Designing a minibinder against DndE

The target is DndE, a DNA sulfur modification protein from Actinomycetes, or possibly one domain of it.

Target sequence: MSTRSTKSAKTTPLASVVPPPEMVRLGSDVRDNLTTLKRRTGIVNSNVLCRWALCRSLAEPSAPTSPPAQDTAVEIAWKVFSGAGGDLYWWLLKMHCHQLGMPLDEGTLQGQLRWHIARGASYLVGDKEMRDATSLANLVVLADAQ

Starting 67-residue binder: MSGDDVLDMILAAIIRILKGYGMKPEEEEELERFAKALKSDPSLSDEEKERELLRKAEEIMERIEER

Structure prediction before any mutation:
Amino acid sequence: MSTRSTKSAKTTPLASVVPPPEMVRLGSDVRDNLTTLKRRTGIVNSNVLCRWALCRSLAEPSAPTSPPAQDTAVEIAWKVFSGAGGDLYWWLLKMHCHQLGMPLDEGTLQGQLRWHIARGASYLVGDKEMRDATSLANLVVLADAQ
Amino acid sequence: MSGDDVLDMILAAIIRILKGYGMKPEEEEELERFAKALKSDPSLSDEEKERELLRKAEEIMERIEER
Repeated sequence: MSTRSTKSAKTTPLASVVPPPEMVRLGSDVRDNLTTLKRRTGIVNSNVLCRWALCRSLAEPSAPTSPPAQDTAVEIAWKVFSGAGGDLYWWLLKMHCHQLGMPLDEGTLQGQLRWHIARGASYLVGDKEMRDATSLANLVVLADAQ
Repeated sequence: MSGDDVLDMILAAIIRILKGYGMKPEEEEELERFAKALKSDPSLSDEEKERELLRKAEEIMERIEER
């Protein structure tokens, strides 16, 4: 068995040359949740809220299992979505997908981006654990340090 | 929902992903200390804190790749 390739520290999502999409396209489920989030937080910037949603979902170890709405109700240029983070949000997604054994082709990655943002937005709206999610993130960090 | 809460969400995602990629406990602690310092720095905007955290994560990722 050629386990060197599967155990190589050089096997990275960056070896995938698939670039981020030019446009992040999201459905009406995300639009509705963004409207709620804007009202609750006072943050008017969809790009900020969508980055939060992505990270909220990526903090979960499992891939999303509920399909997002299939329409397009929100379109954000990648450069606007990513803001100061550049392509680092893209490699976080690629790393997550790689760790789950998913292929890193364009269709899979763009689908996963959409699915994760949708799950994250739903969690941010419906989860009274916004502060608890922050506390849980801190607890996970502390627990790993032990 | 504060800027510190956003930073904590980003940190949690980074830590989960990099641990699966080979981040050492010492590097995790380094990242946590860096994030705490960012939260305590009044001279940085929330956007600047986000940028610095992601840059630190990239630095750690590069160390992992060099191993």

The site is mostly helical, taking in the target's Trp52 to Pro61 and Ala84 to Gln99. Nothing here is measured: structures are modelled, and each effect comes from comparing computed interfaces. Mutations are always in the binder, and each candidate is built on and compared with the best design so far.

What does Met9Tyr/Ile17Val do in helix 1? Met9 touches the target's Arg56, and Ile17 its Leu92, Met95 and His96.

Result: Predicted binding is about the same, and neither mutation is kept. Tyr9 adds the target's Trp52, Leu124 and a hydrogen bond to Asp127, while the shorter Val17 loses His96. Gains and losses may cancel.

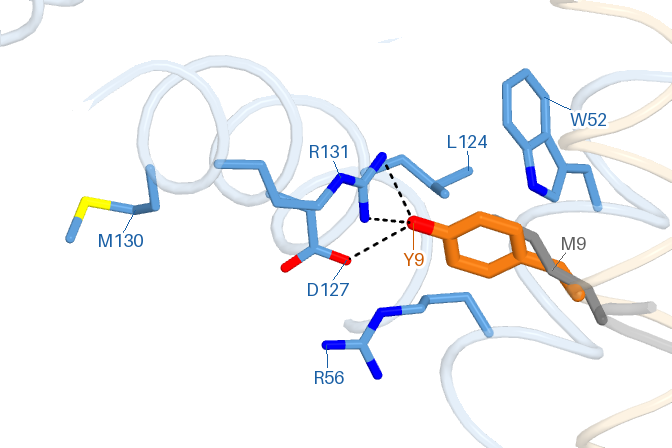
Met9Tyr near the target's Trp52, Arg56 and Asp127, with the old side chain gray, the new one orange and target residues blue. Only one of the repeated predictions is pictured each time, with dashes for its possible hydrogen bonds; a bond that most other predictions lack is treated as absent in the text.

How does Met1Leu/Glu50Arg fare? Met1, in a loop, rests on the target's Thr41, Trp52 and Met130. Glu50, in helix 3, forms a salt bridge with the target's Arg51 and a hydrogen bond with Tyr89.

Result: This candidate is predicted to bind far more weakly. Arg50 puts positive charge beside the target's Arg51, suggesting repulsion, though Leu1, now on its Ile43 and Trp52, may share responsibility.

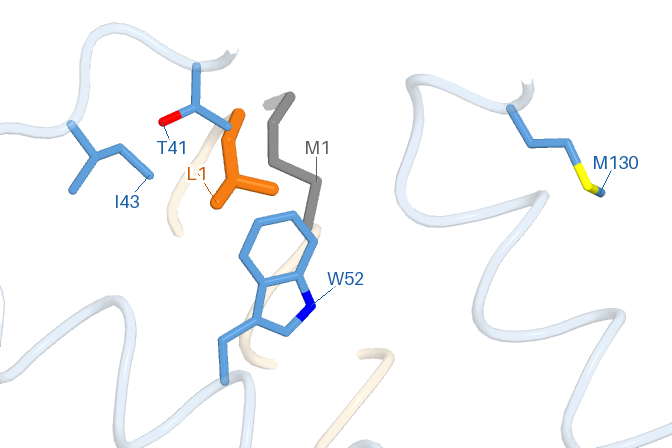
Met1Leu with the target's Thr41, Ile43, Trp52 and Met130.

What about Ala12Ser/Glu58Thr? Ala12, in helix 1, grazes the target's Ala59, and Glu58, in helix 3, lies against its Leu88.

Result: The prediction is weaker binding. Neither new residue holds a steady contact, and the binder shifts. Threonine may be too short to cover the target's Leu88.

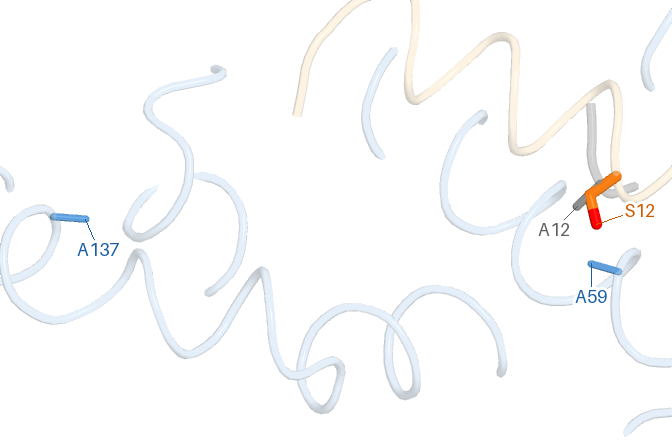
Ala12Ser with the target's Ala59 and Ala137.

What follows from Arg55Val/Ala57Trp in helix 3? Arg55 only brushes the target's Leu88, and Ala57 its Trp91.

Result: Predicted binding hardly changes, and the pair is dropped. Trp57 covers the target's Trp91, Leu92 and Met95, but the binder's Met61 leaves Trp91, so one contact may simply replace another.

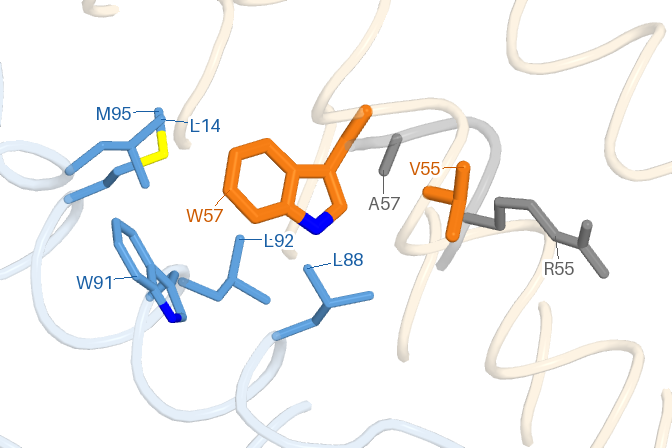
Arg55Val/Ala57Trp with the target's Leu88, Trp91, Leu92 and Met95.

What does Ala13Gly do? Ala13, in helix 1, nestles against the target's Cys55, Leu58 and Ala59.

Result: The design is predicted to bind more weakly. Glycine scarcely reaches those residues, and the binder moves. Alanine's methyl probably fills a small hollow and steadies the helix.

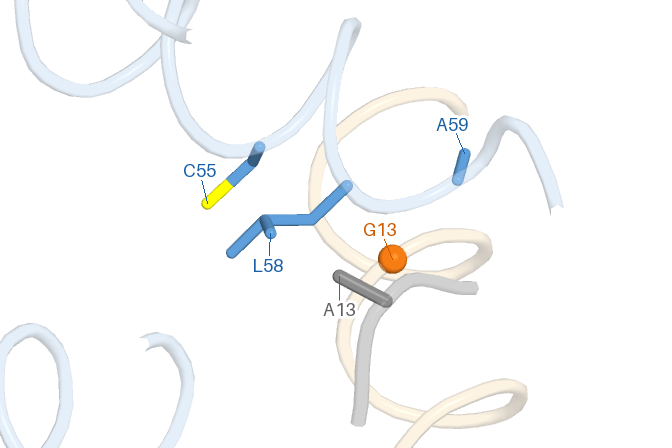
Ala13Gly with the target's Cys55, Leu58 and Ala59.

How about Glu29Ile? Glu29, in helix 2, has no steady contact with the target.

Result: Binding is predicted to stay much the same, so Glu29 remains. The binder shifts, but isoleucine finds no lasting partner either.

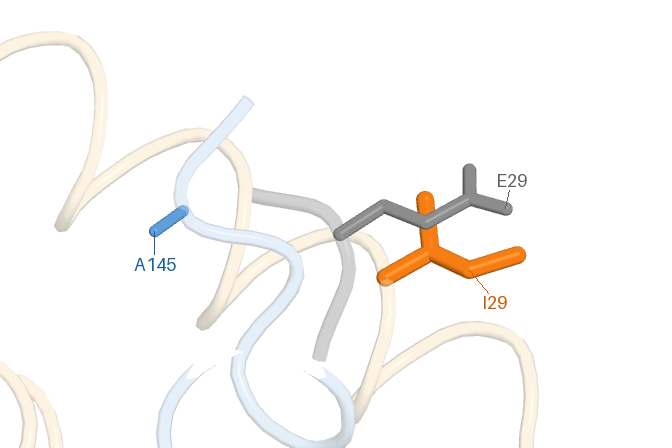
Glu29Ile with the target's Ala145.

What happens with Ile14Met? Ile14, in helix 1, sits on the target's Leu92.

Result: This candidate is predicted to bind more tightly and becomes the best design so far. Met14 itself only skims the target's Leu88 and Leu92, but the binder resettles: Ile10 and Glu50 gain the target's Leu88 and Leu54 its Asp87, while Glu50's salt bridge goes. Flexible, unbranched methionine may permit a better overall fit.

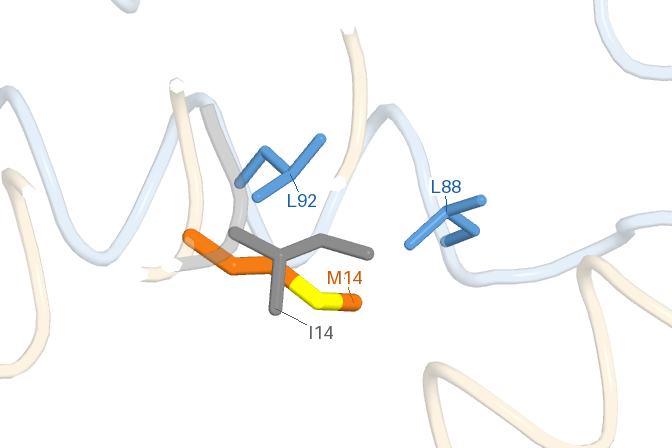
Ile14Met with the target's Leu88 and Leu92.

What does Tyr21Glu change? Tyr21, in helix 1, lies along the target's Met95, His98 and Gln99, hydrogen bonding to His98 and the Met95 backbone.

Result: Weaker binding is predicted. Glu21 still touches the target's Met95 and bonds to Gln99, but loses His98. A carboxylate probably cannot replace the ring's broad surface.

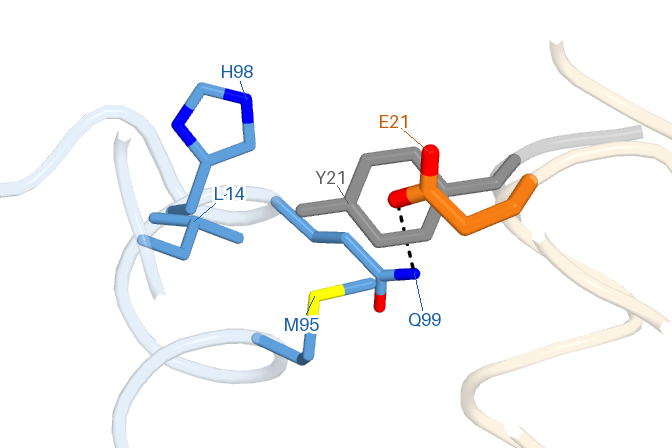
Tyr21Glu with the target's Met95, His98 and Gln99.

How does Glu50Gln/Met61Phe fare in helix 3? Glu50 touches the target's Leu88 and hydrogen bonds to Tyr89, while Met61 rests on its Met95.

Result: The pair is predicted to bind more tightly and is carried forward. Gln50 reaches the target's Ala84 and bonds to the Gly85 backbone, and Phe61 adds its Pro13. An amide can donate a hydrogen bond and a ring suits nonpolar neighbors, so either mutation could be responsible.

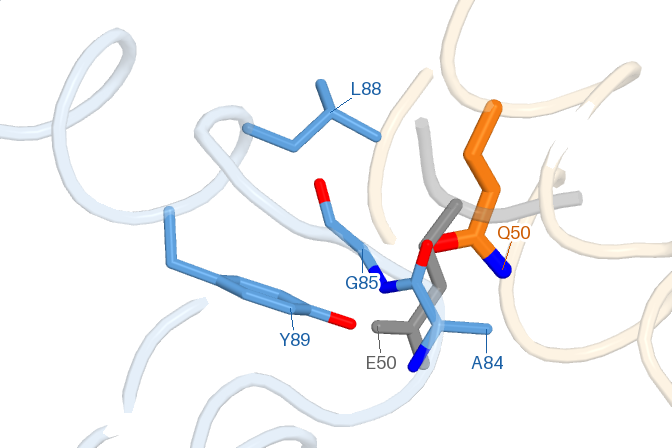
Glu50Gln with the target's Ala84, Gly85, Leu88 and Tyr89.

What about Ile10Phe? Ile10, in helix 1, meets the target's Leu88 and Tyr89.

Result: Far weaker binding is predicted, although Phe10 also reaches the target's Cys55 and Gly85. The rigid ring may be too bulky to let the helix seat well.

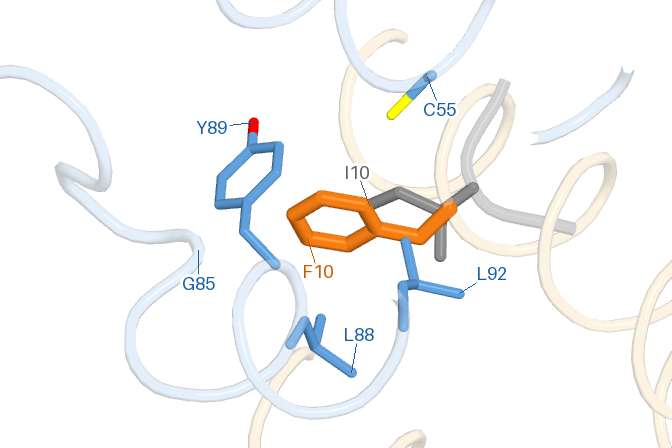
Ile10Phe with the target's Cys55, Gly85, Leu88 and Tyr89.

What comes of Ala13Asn/Phe61Trp? Ala13 now touches the target's Leu58 and Leu92, and Phe61 its Pro13 and Met95.

Result: The candidate is predicted to bind much more weakly. Asn13 trades the target's Leu58 for Cys55, Trp61 trades its Pro13 for Leu14 and His98, and helix 1 loses His96. A polar group in a tight, greasy spot is a plausible cause, as is the larger ring.

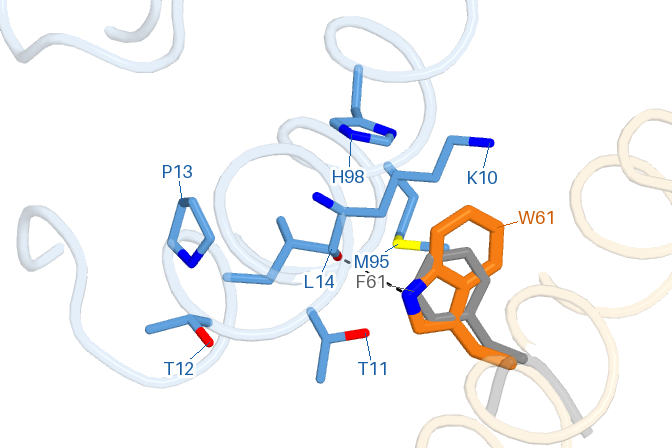
Phe61Trp with the target's Pro13, Leu14, Met95 and His98.

What does Ile10Glu do to the same Ile10 contacts, the target's Leu88 and Tyr89?

Result: Predicted binding is essentially level, and Ile10 stays. Glu10 keeps both neighbors and hydrogen bonds to the target's Tyr89, suggesting that size matters more here than polarity.

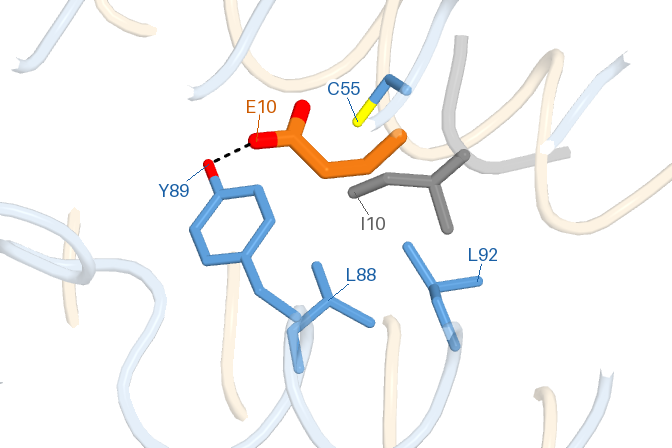
Ile10Glu with the target's Leu88, Tyr89 and Leu92.

How about Asp46Phe? Asp46, in helix 3, lightly touches the target's Ala84.

Result: The design is predicted to bind more weakly. Phe46 finds no steady partner, and the binder's Gln50 loses the target's Ala84 and its bond to Gly85. Aspartate may help position this end of the helix.

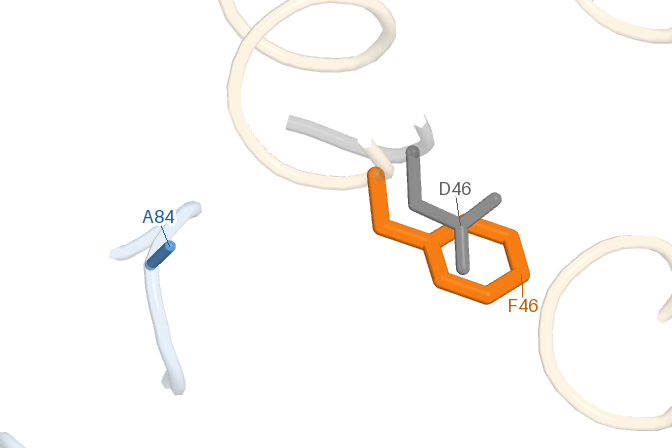
Asp46Phe with the target's Ala84.

What happens with Ala13Phe/Glu65Val? Ala13 sits against the target's Leu58 and Leu92, while Glu65, late in helix 3, grazes its Thr11.

Result: Predicted binding is far weaker, and no reliable bound arrangement emerges. A ring probably overfills the space at position 13, but losing Glu65 may also matter.

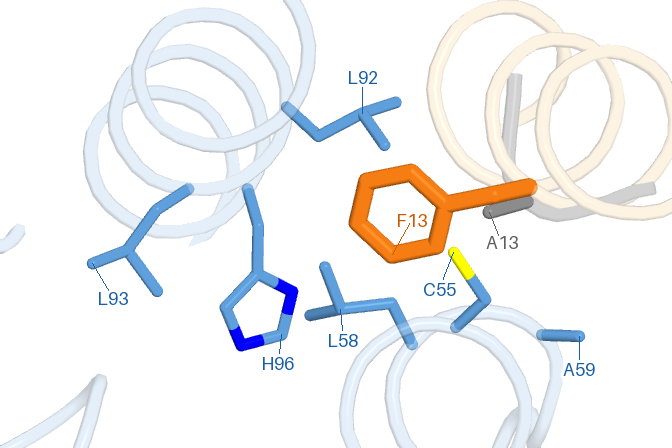
Ala13Phe laid onto the earlier design's pose, with the target's Cys55, Leu58 and Leu92.

What does Glu65Ala do alone, given Glu65's faint contact with the target's Thr11?

Result: It is predicted to bind far more weakly. Ala65 skims the target's Lys10, and the binder's Ile17, Gln50 and Leu54 each lose a partner. The local contacts do not explain so large an effect.

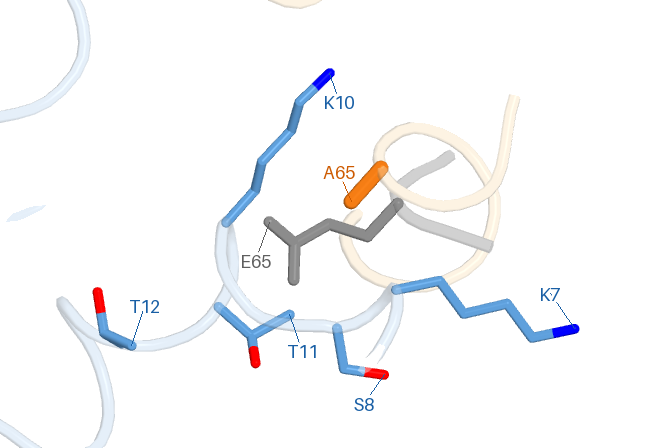
Glu65Ala with the target's Lys10, Thr11 and Thr12.

How does Ile10Tyr/Glu66Arg fare? Ile10 lies on the target's Leu88 and Tyr89, and Glu66, in helix 3, has no steady partner.

Result: Much weaker binding is predicted. Tyr10 hydrogen bonds to the target's Tyr89, while Arg66 stays free. As with phenylalanine, ring bulk is the likely problem, though the charge reversal could contribute.

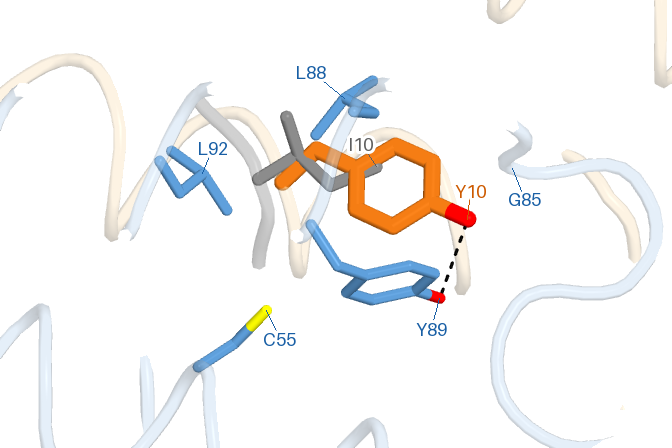
Ile10Tyr with the target's Cys55, Leu88 and Tyr89.

What does Met1Phe/Arg16Asn do? Met1 now touches the target's Val48. Arg16, in helix 1, runs along the target's Leu58 to Pro61, hydrogen bonding to His96 and the Leu58 backbone.

Result: This pair is predicted to bind more tightly and is kept. Phe1 settles on the target's Trp52, and Asn16 bonds to the backbone of its Leu58 and Glu60. Aromatic packing and a short amide against exposed backbone are both plausible gains, and their shares are unknown.

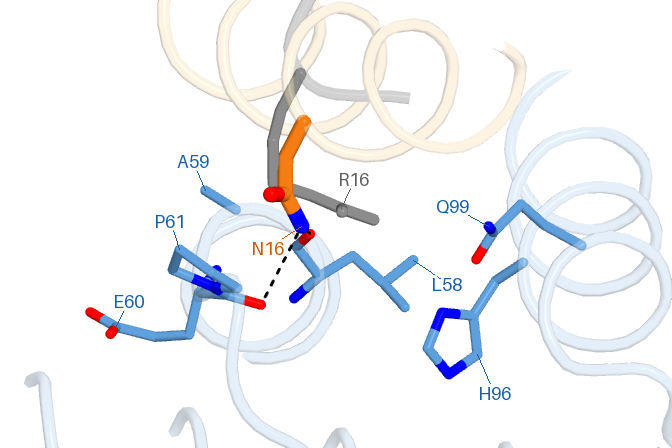
Arg16Asn with the target's Leu58, Ala59, Glu60 and His96.

The best design overall carries Met1Phe/Ile14Met/Arg16Asn/Glu50Gln/Met61Phe. It has a confidently modelled interface and is predicted to bind far more tightly than the start.

Final sequence: FSGDDVLDMILAAMINILKGYGMKPEEEEELERFAKALKSDPSLSDEEKQRELLRKAEEIFERIEER

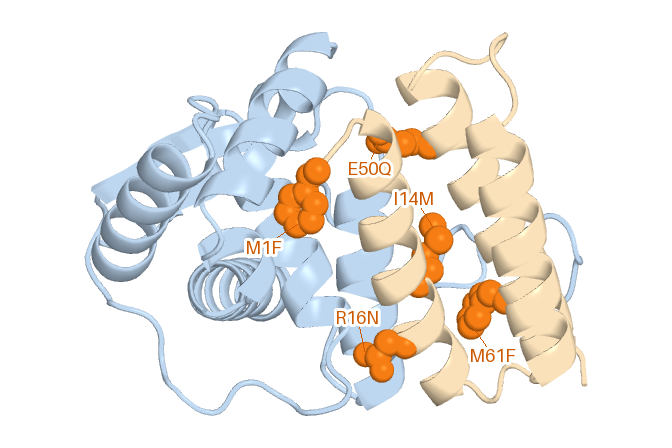
The final complex, with the target pale blue, the binder pale orange and side chains that differ from the start as orange spheres.

What does this target want from a binder? The predictions favor a nonpolar core on helix 1: small Ala13 against the target's Cys55, Leu58 and Leu92, a medium-sized residue at 10 on its Leu88 and Tyr89, flexible Met14 beside its Leu88 and Trp91, and Ile17 on its Leu92 and Met95. The binder's Leu54 adds packing on Trp91.

Around that core, they favor rings, with Tyr21 and Phe61 on the target's Met95 and Phe1 on its Trp52, and amides at 16 and 50 that bond to target backbone. Of these, only Tyr21 is tested by a single mutation.

They disfavor rings at 10, glycine at 13, glutamate at 21, and replacing Asp46 with phenylalanine or Glu65 with alanine. On evidence from paired mutations only, they also disfavor larger residues at 13 and positive charge at 50.